The target is a bacterial TfoX N-terminal domain-containing protein.

Target sequence: MAEPYLERLVTMVGGARPKTSRGVRLQCRHFFSGAALYANGTICASLTPVGFAVKLSQESRAALLRDGRGKPLRYFEGGPIKKEYVLLSAAVLAEPAAVRAFLRESIRYATSGRQTRPTRR

Starting binder: SEEELAKRVYRKFMRYEKRKYGATLKDFVKEEIDKEQFEASFYLFLGKNKKLIKGMTEGEIARLAELAYKEYLRQVKKYKASQ

Co-folded model of the target and the binder:
Amino acid sequence: MAEPYLERLVTMVGGARPKTSRGVRLQCRHFFSGAALYANGTICASLTPVGFAVKLSQESRAALLRDGRGKPLRYFEGGPIKKEYVLLSAAVLAEPAAVRAFLRESIRYATSGRQTRPTRR
Amino acid sequence: SEEELAKRVYRKFMRYEKRKYGATLKDFVKEEIDKEQFEASFYLFLGKNKKLIKGMTEGEIARLAELAYKEYLRQVKKYKASQ
């Protein structure tokens, strides 16, 4: 079981829930080697052995990549990048309030009804 | 064939997940793993078993993962039919 990841994710999400938009249904689900958060059935974050990753708008991801608070998500060196996610840095993870803020942003992004705009510079 | 390769790699993946995390097919029959989550675990496995993808391009690795996910879905269907 992915026991440590599911419990950890549930705790992180519980800390973010009080300021989450009303009417949003949050569910944590385990999978083989990790756990993921779904907002109204749409995946928005995951916790795996490589770390904690969140789906955010392209603009938010770009900012995090520029300032080093995030990295591209790959599951192994040389593997495909999961472009819709950003892997949050250890420094961000050390700040529970920052983690909660990114979780809330990711939940808002996932539930906004926005279409993906796969434009890259 | 790429399908036979994917089935073989999928079986290795499932053995690895059982040994490493205690996870089995039965755990994910009622709440099926979606493609994104399957790929996450599958890529993590490939990263620990890079000999399986030696010489493959990113596109070939993505195709392997797609076929392995289809095999997962076939196995879920087979399990349900045996109930």

The structures and effects described here are a model's predictions, plausible but untested by experiment.

## Mutant 1: E31D and L46I

Which binds more strongly, this mutant or the starting binder, our first reference?

Prediction: Neither; they look equivalent.

On binder helix 3, isoleucine takes over leucine's hydrophobic contact with target F76. On helix 2, position 31 only grazes target R29 with either acid. The reference stays.

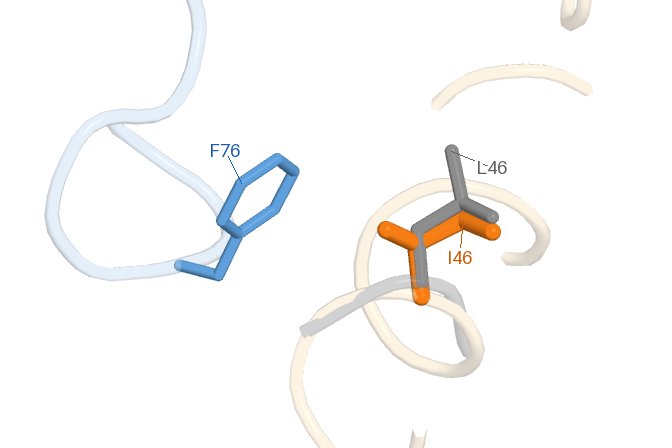
L46I beside target F76, with the old side chain gray, the new one orange and the target blue. Dashes in these pictures mark polar contacts in a single prediction; the text goes by what most predictions agree on, which may be fewer bonds.

## Mutant 2: Y21P and D27S

With these mutations, would the complex be more or less stable?

Prediction: About equally stable.

Proline in helix 1 gives up tyrosine's contact with target S33, but the binder's E17 and K20 form hydrogen bonds there, perhaps compensating. Position 27, on helix 2, has no lasting target contact either way.

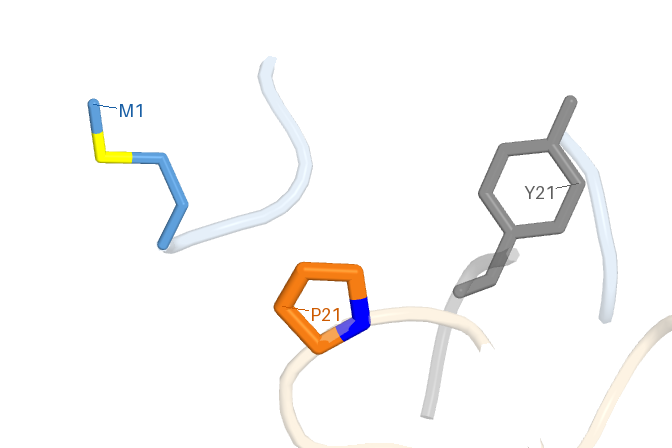
Y21P near target M1, with the old binder overlaid on the new pose.

## Mutant 3: I33L and A62E

Is the effect on affinity enhancing, neutral or detrimental?

Prediction: Enhancing.

On helix 4, glutamate reaches target P80, which alanine did not. Yet loop residue 33 loses most of its packing against target F31 and F32, and several helix 1 residues leave F32, so the contacts don't readily explain the gain. Both mutations enter the reference.

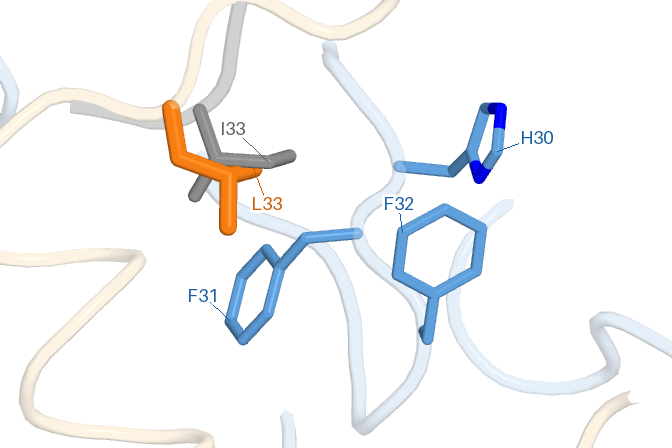
I33L beside target H30, F31 and F32.

## Mutant 4: G47L and E58N

What does this pair do to the interaction?

Prediction: It loosens it greatly.

Leucine on helix 3 presses against target F76, while the binder's L46 and K50 lose hold of that ring, suggesting crowding where glycine left room. On helix 4, asparagine trades glutamate's hydrogen bond to the backbone of target I81 for one to G78.

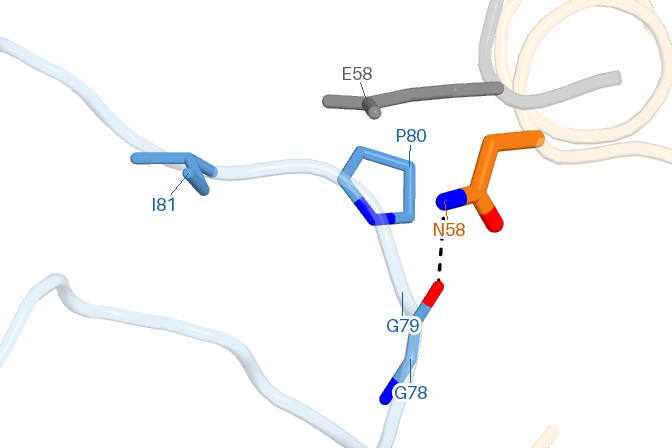
E58N beside target G78, G79, P80 and I81.

## Mutant 5: Y21M and E31N

Do these mutations improve, impair or maintain binding?

Prediction: They likely maintain it.

Methionine preserves tyrosine's hydrophobic contact with target F32. Asparagine drops position 31's contacts with target R29 and F32, but other binder residues settle against F32, possibly making up the difference.

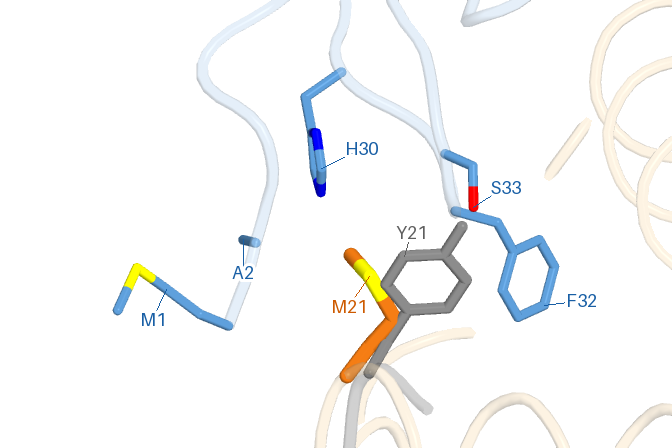
Y21M with target M1, H30, F32 and S33.

## Mutant 6: I53K and I61H

Would this mutant bind more weakly or more strongly than the reference?

Prediction: More weakly, most likely.

The isoleucines, in a loop and on helix 4, cover target F76 and P80 respectively. Their replacements still reach those residues, but charged lysine and polar histidine probably suit the greasy surface less well.

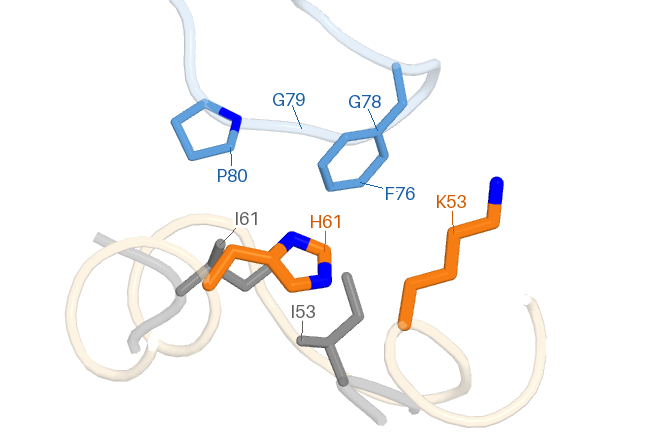
I61H and I53K around target F76, G78, G79 and P80.

## Mutant 7: A23V and E39L

Which binds more strongly, mutant or reference?

Prediction: The reference, by a wide margin.

Leucine on helix 3 cannot form glutamate's salt bridge with target K82, a plausible cost. Valine at loop position 23 adds contact with target H30, but the binder's Y21 comes off F32, so extra bulk may contribute too.

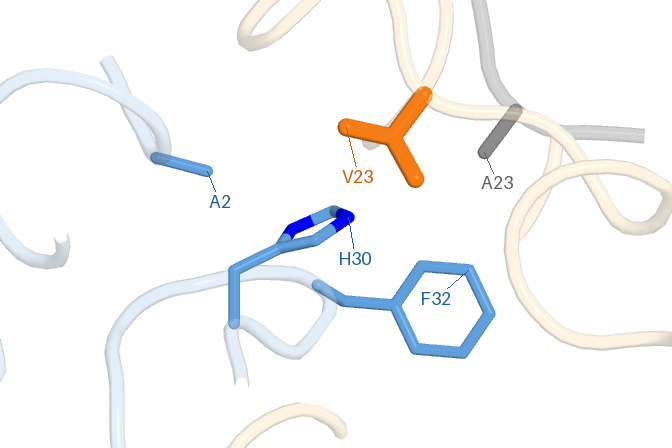
A23V near target A2, H30 and F32.

## Mutant 8: Y43G and I53F

Would these changes make the complex more or less stable?

Prediction: Less stable.

The binder's Y43, on helix 3, lies against target Y75, F76 and P80. Glycine removes nearly all that packing and tends to destabilize helices. Phenylalanine at 53 keeps the contact with F76, so the missing tyrosine is the likelier cause.

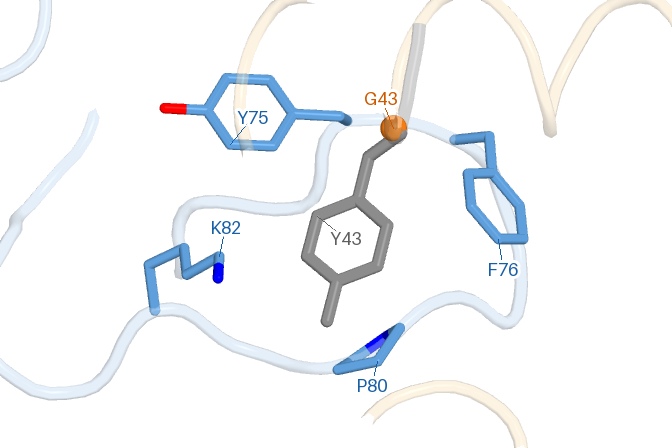
Y43G beside target Y75, F76, P80 and K82.

## Mutant 9: D34S and A40D

Is this pair enhancing, neutral or detrimental for affinity?

Prediction: Strongly detrimental.

Serine loses loop residue D34's hydrogen bond to target Y38. On helix 3, A40 nestles against target F31 and Y75. Aspartate there gains a hydrogen bond to Y75 and a salt bridge with target K82, but burying a charge among aromatic rings may cost more than these repay.

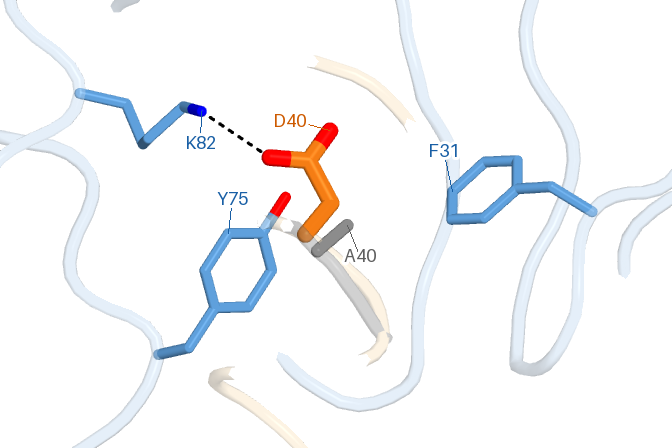
A40D among target F31, Y75 and K82.

## Mutant 10: E39A and Y43V

What happens to the interaction with these two helix 3 mutations?

Prediction: It becomes much looser.

The salt bridge to target K82 disappears again. Valine still touches target Y75 and F76 but falls short of P80, and the binder's L46 slips off F76. Either mutation could be responsible.

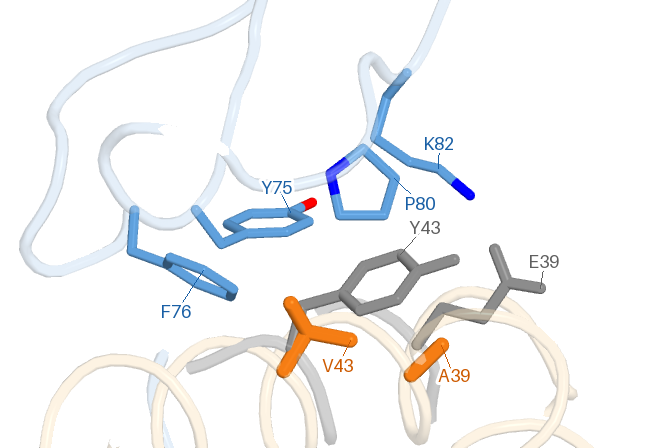
Y43V and E39A facing target Y75, F76, P80 and K82.

## Mutant 11: L44S and E62D

Is binding improved, impaired or maintained?

Prediction: Likely impaired, and severely.

L44, on helix 3, fits against target P49 and Y75, a hydrophobic spot that small, polar serine leaves mostly empty. Aspartate at 62 retains the contact with target P80, which points toward L44S as the main cost.

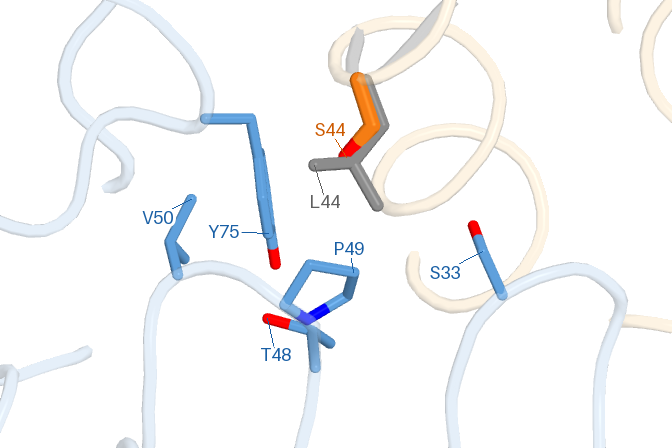
L44S with target S33, T48, P49, V50 and Y75.

## Mutant 12: E31Y and Q37M

Would this mutant bind more weakly or more strongly?

Prediction: More strongly, most likely.

Tyrosine at 31 lies against target H30 and F32, though the position's backbone hydrogen bond to target R29 goes. On helix 3, methionine gives up glutamine's hydrogen bond to target Y38 and packs against R29, F31 and Y38. Broader nonpolar contact plausibly suits this aromatic patch. Both mutations join the reference.

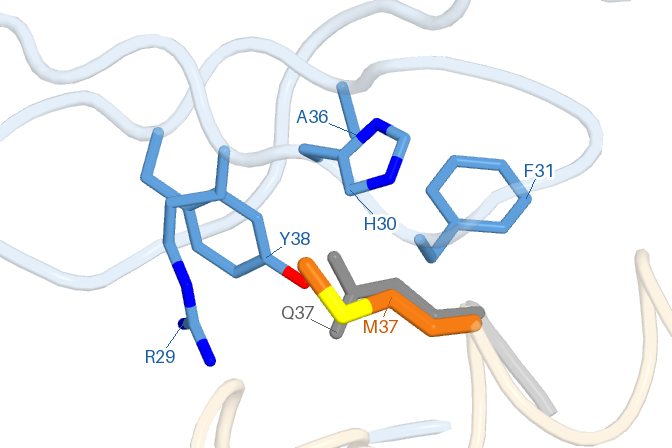
Q37M among target R29, H30, F31, A36 and Y38.

## Mutant 13: Y21G and E32D

Does the mutant or the new reference bind more strongly?

Prediction: The reference does.

Glycine abandons Y21's contacts with target E3, F32 and S33. In the binder's loop, D32 swaps a backbone hydrogen bond to target R29 for a salt bridge, while M37 loses its packing on R29. Since proline at 21 was tolerated earlier, lost tyrosine contacts may not be the whole story.

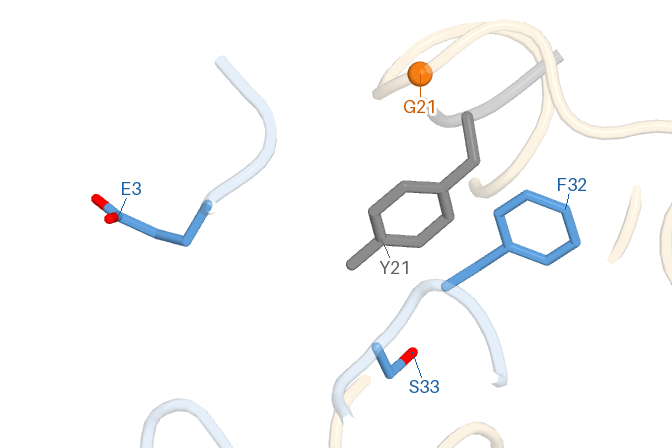
Y21G near target E3, F32 and S33.

## Mutant 14: A23I and L46F

Would the complex gain or lose stability?

Prediction: It loses stability.

Both larger side chains keep their target partners, F32 for position 23 and F76 for 46. However, the binder's F28 and L33 lose contact with F32, hinting that isoleucine crowds its neighbors.

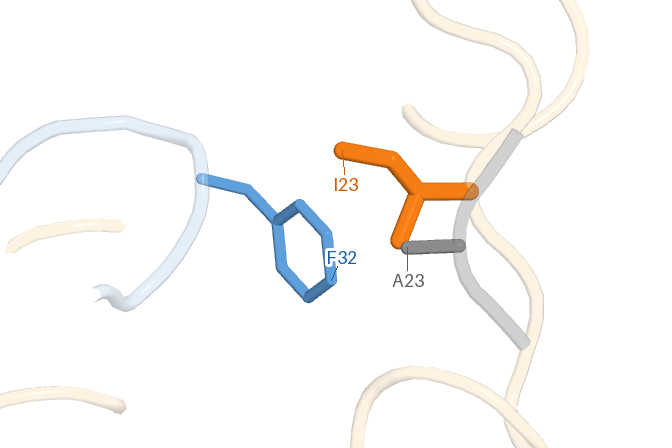
A23I against target F32.

## Mutant 15: K50P and E58S

Is the effect on affinity enhancing, neutral or detrimental?

Prediction: Neutral.

Proline removes loop residue K50's contact with target F76 and its hydrogen bond to the backbone of target E77. Serine removes the salt bridge E58 now makes with target R74. These links seem dispensable, perhaps because water competes for them or because the binder's I61 now meets F76.

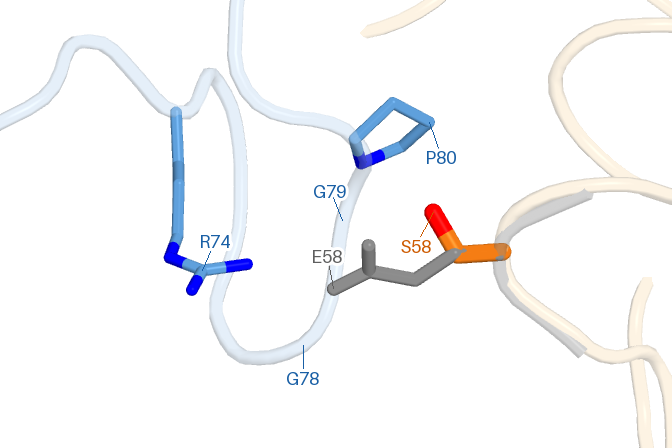
E58S near target R74, G78, G79 and P80.

## Mutant 16: Y31I and K50D

What do these mutations do to the interaction?

Prediction: Nothing notable; it holds.

Isoleucine covers target H30 and F32 as tyrosine did and also reaches F31, so position 31 seems not to need a ring. Position 50 again lets go of the target without evident cost. The reference stays.

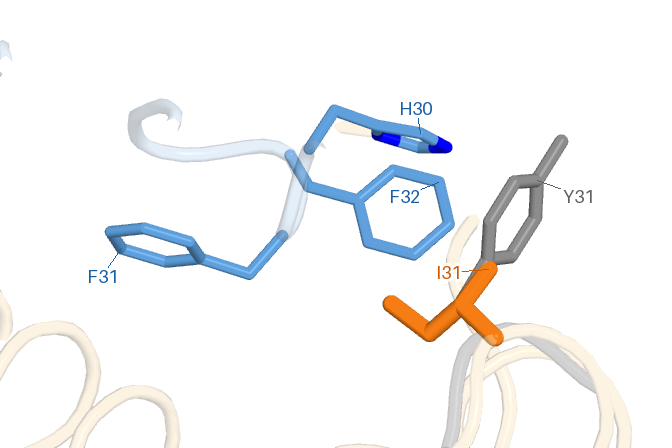
Y31I beside target H30, F31 and F32.

## What the target wants

The best design is mutant 12, carrying E31Y, I33L, Q37M and A62E. It is predicted to bind far better than the starting binder, with a confidently modelled interface.

Final binder: SEEELAKRVYRKFMRYEKRKYGATLKDFVKYELDKEMFEASFYLFLGKNKKLIKGMTEGEIERLAELAYKEYLRQVKKYKASQ

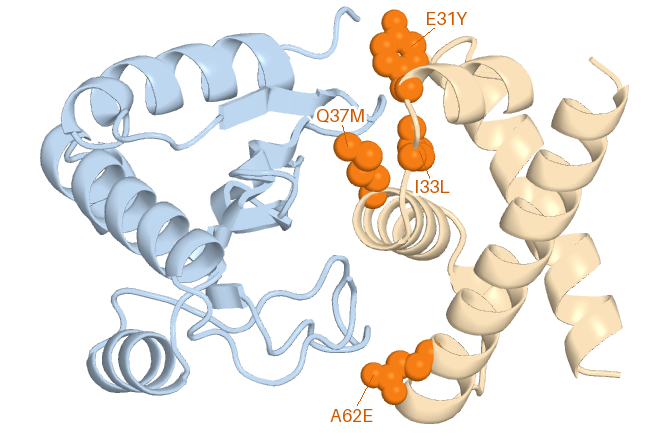
The final complex, with the target pale blue, the binder pale orange and the changed side chains as orange spheres.

Because mutations came in pairs, individual roles are inferences. The predictions favor a binder that covers two aromatic patches, with helix 3 spanning both. Around target F31, F32 and Y38, they favor tyrosine or isoleucine at binder position 31 together with methionine at 37. Around target Y75, F76 and P80, they favor a large ring at 43 and nonpolar side chains at 44, 46, 53 and 61. L33 and E62 are favored as a pair.

The polar contacts that look worth keeping are the binder's E39 with target K82 and, less certainly, D34 with target Y38. Positions 27, 50 and probably 58 are more forgiving. The predictions argue against extra bulk at 23 and 47, a buried charge at 40, and shrinking the side chains at 43 and 44.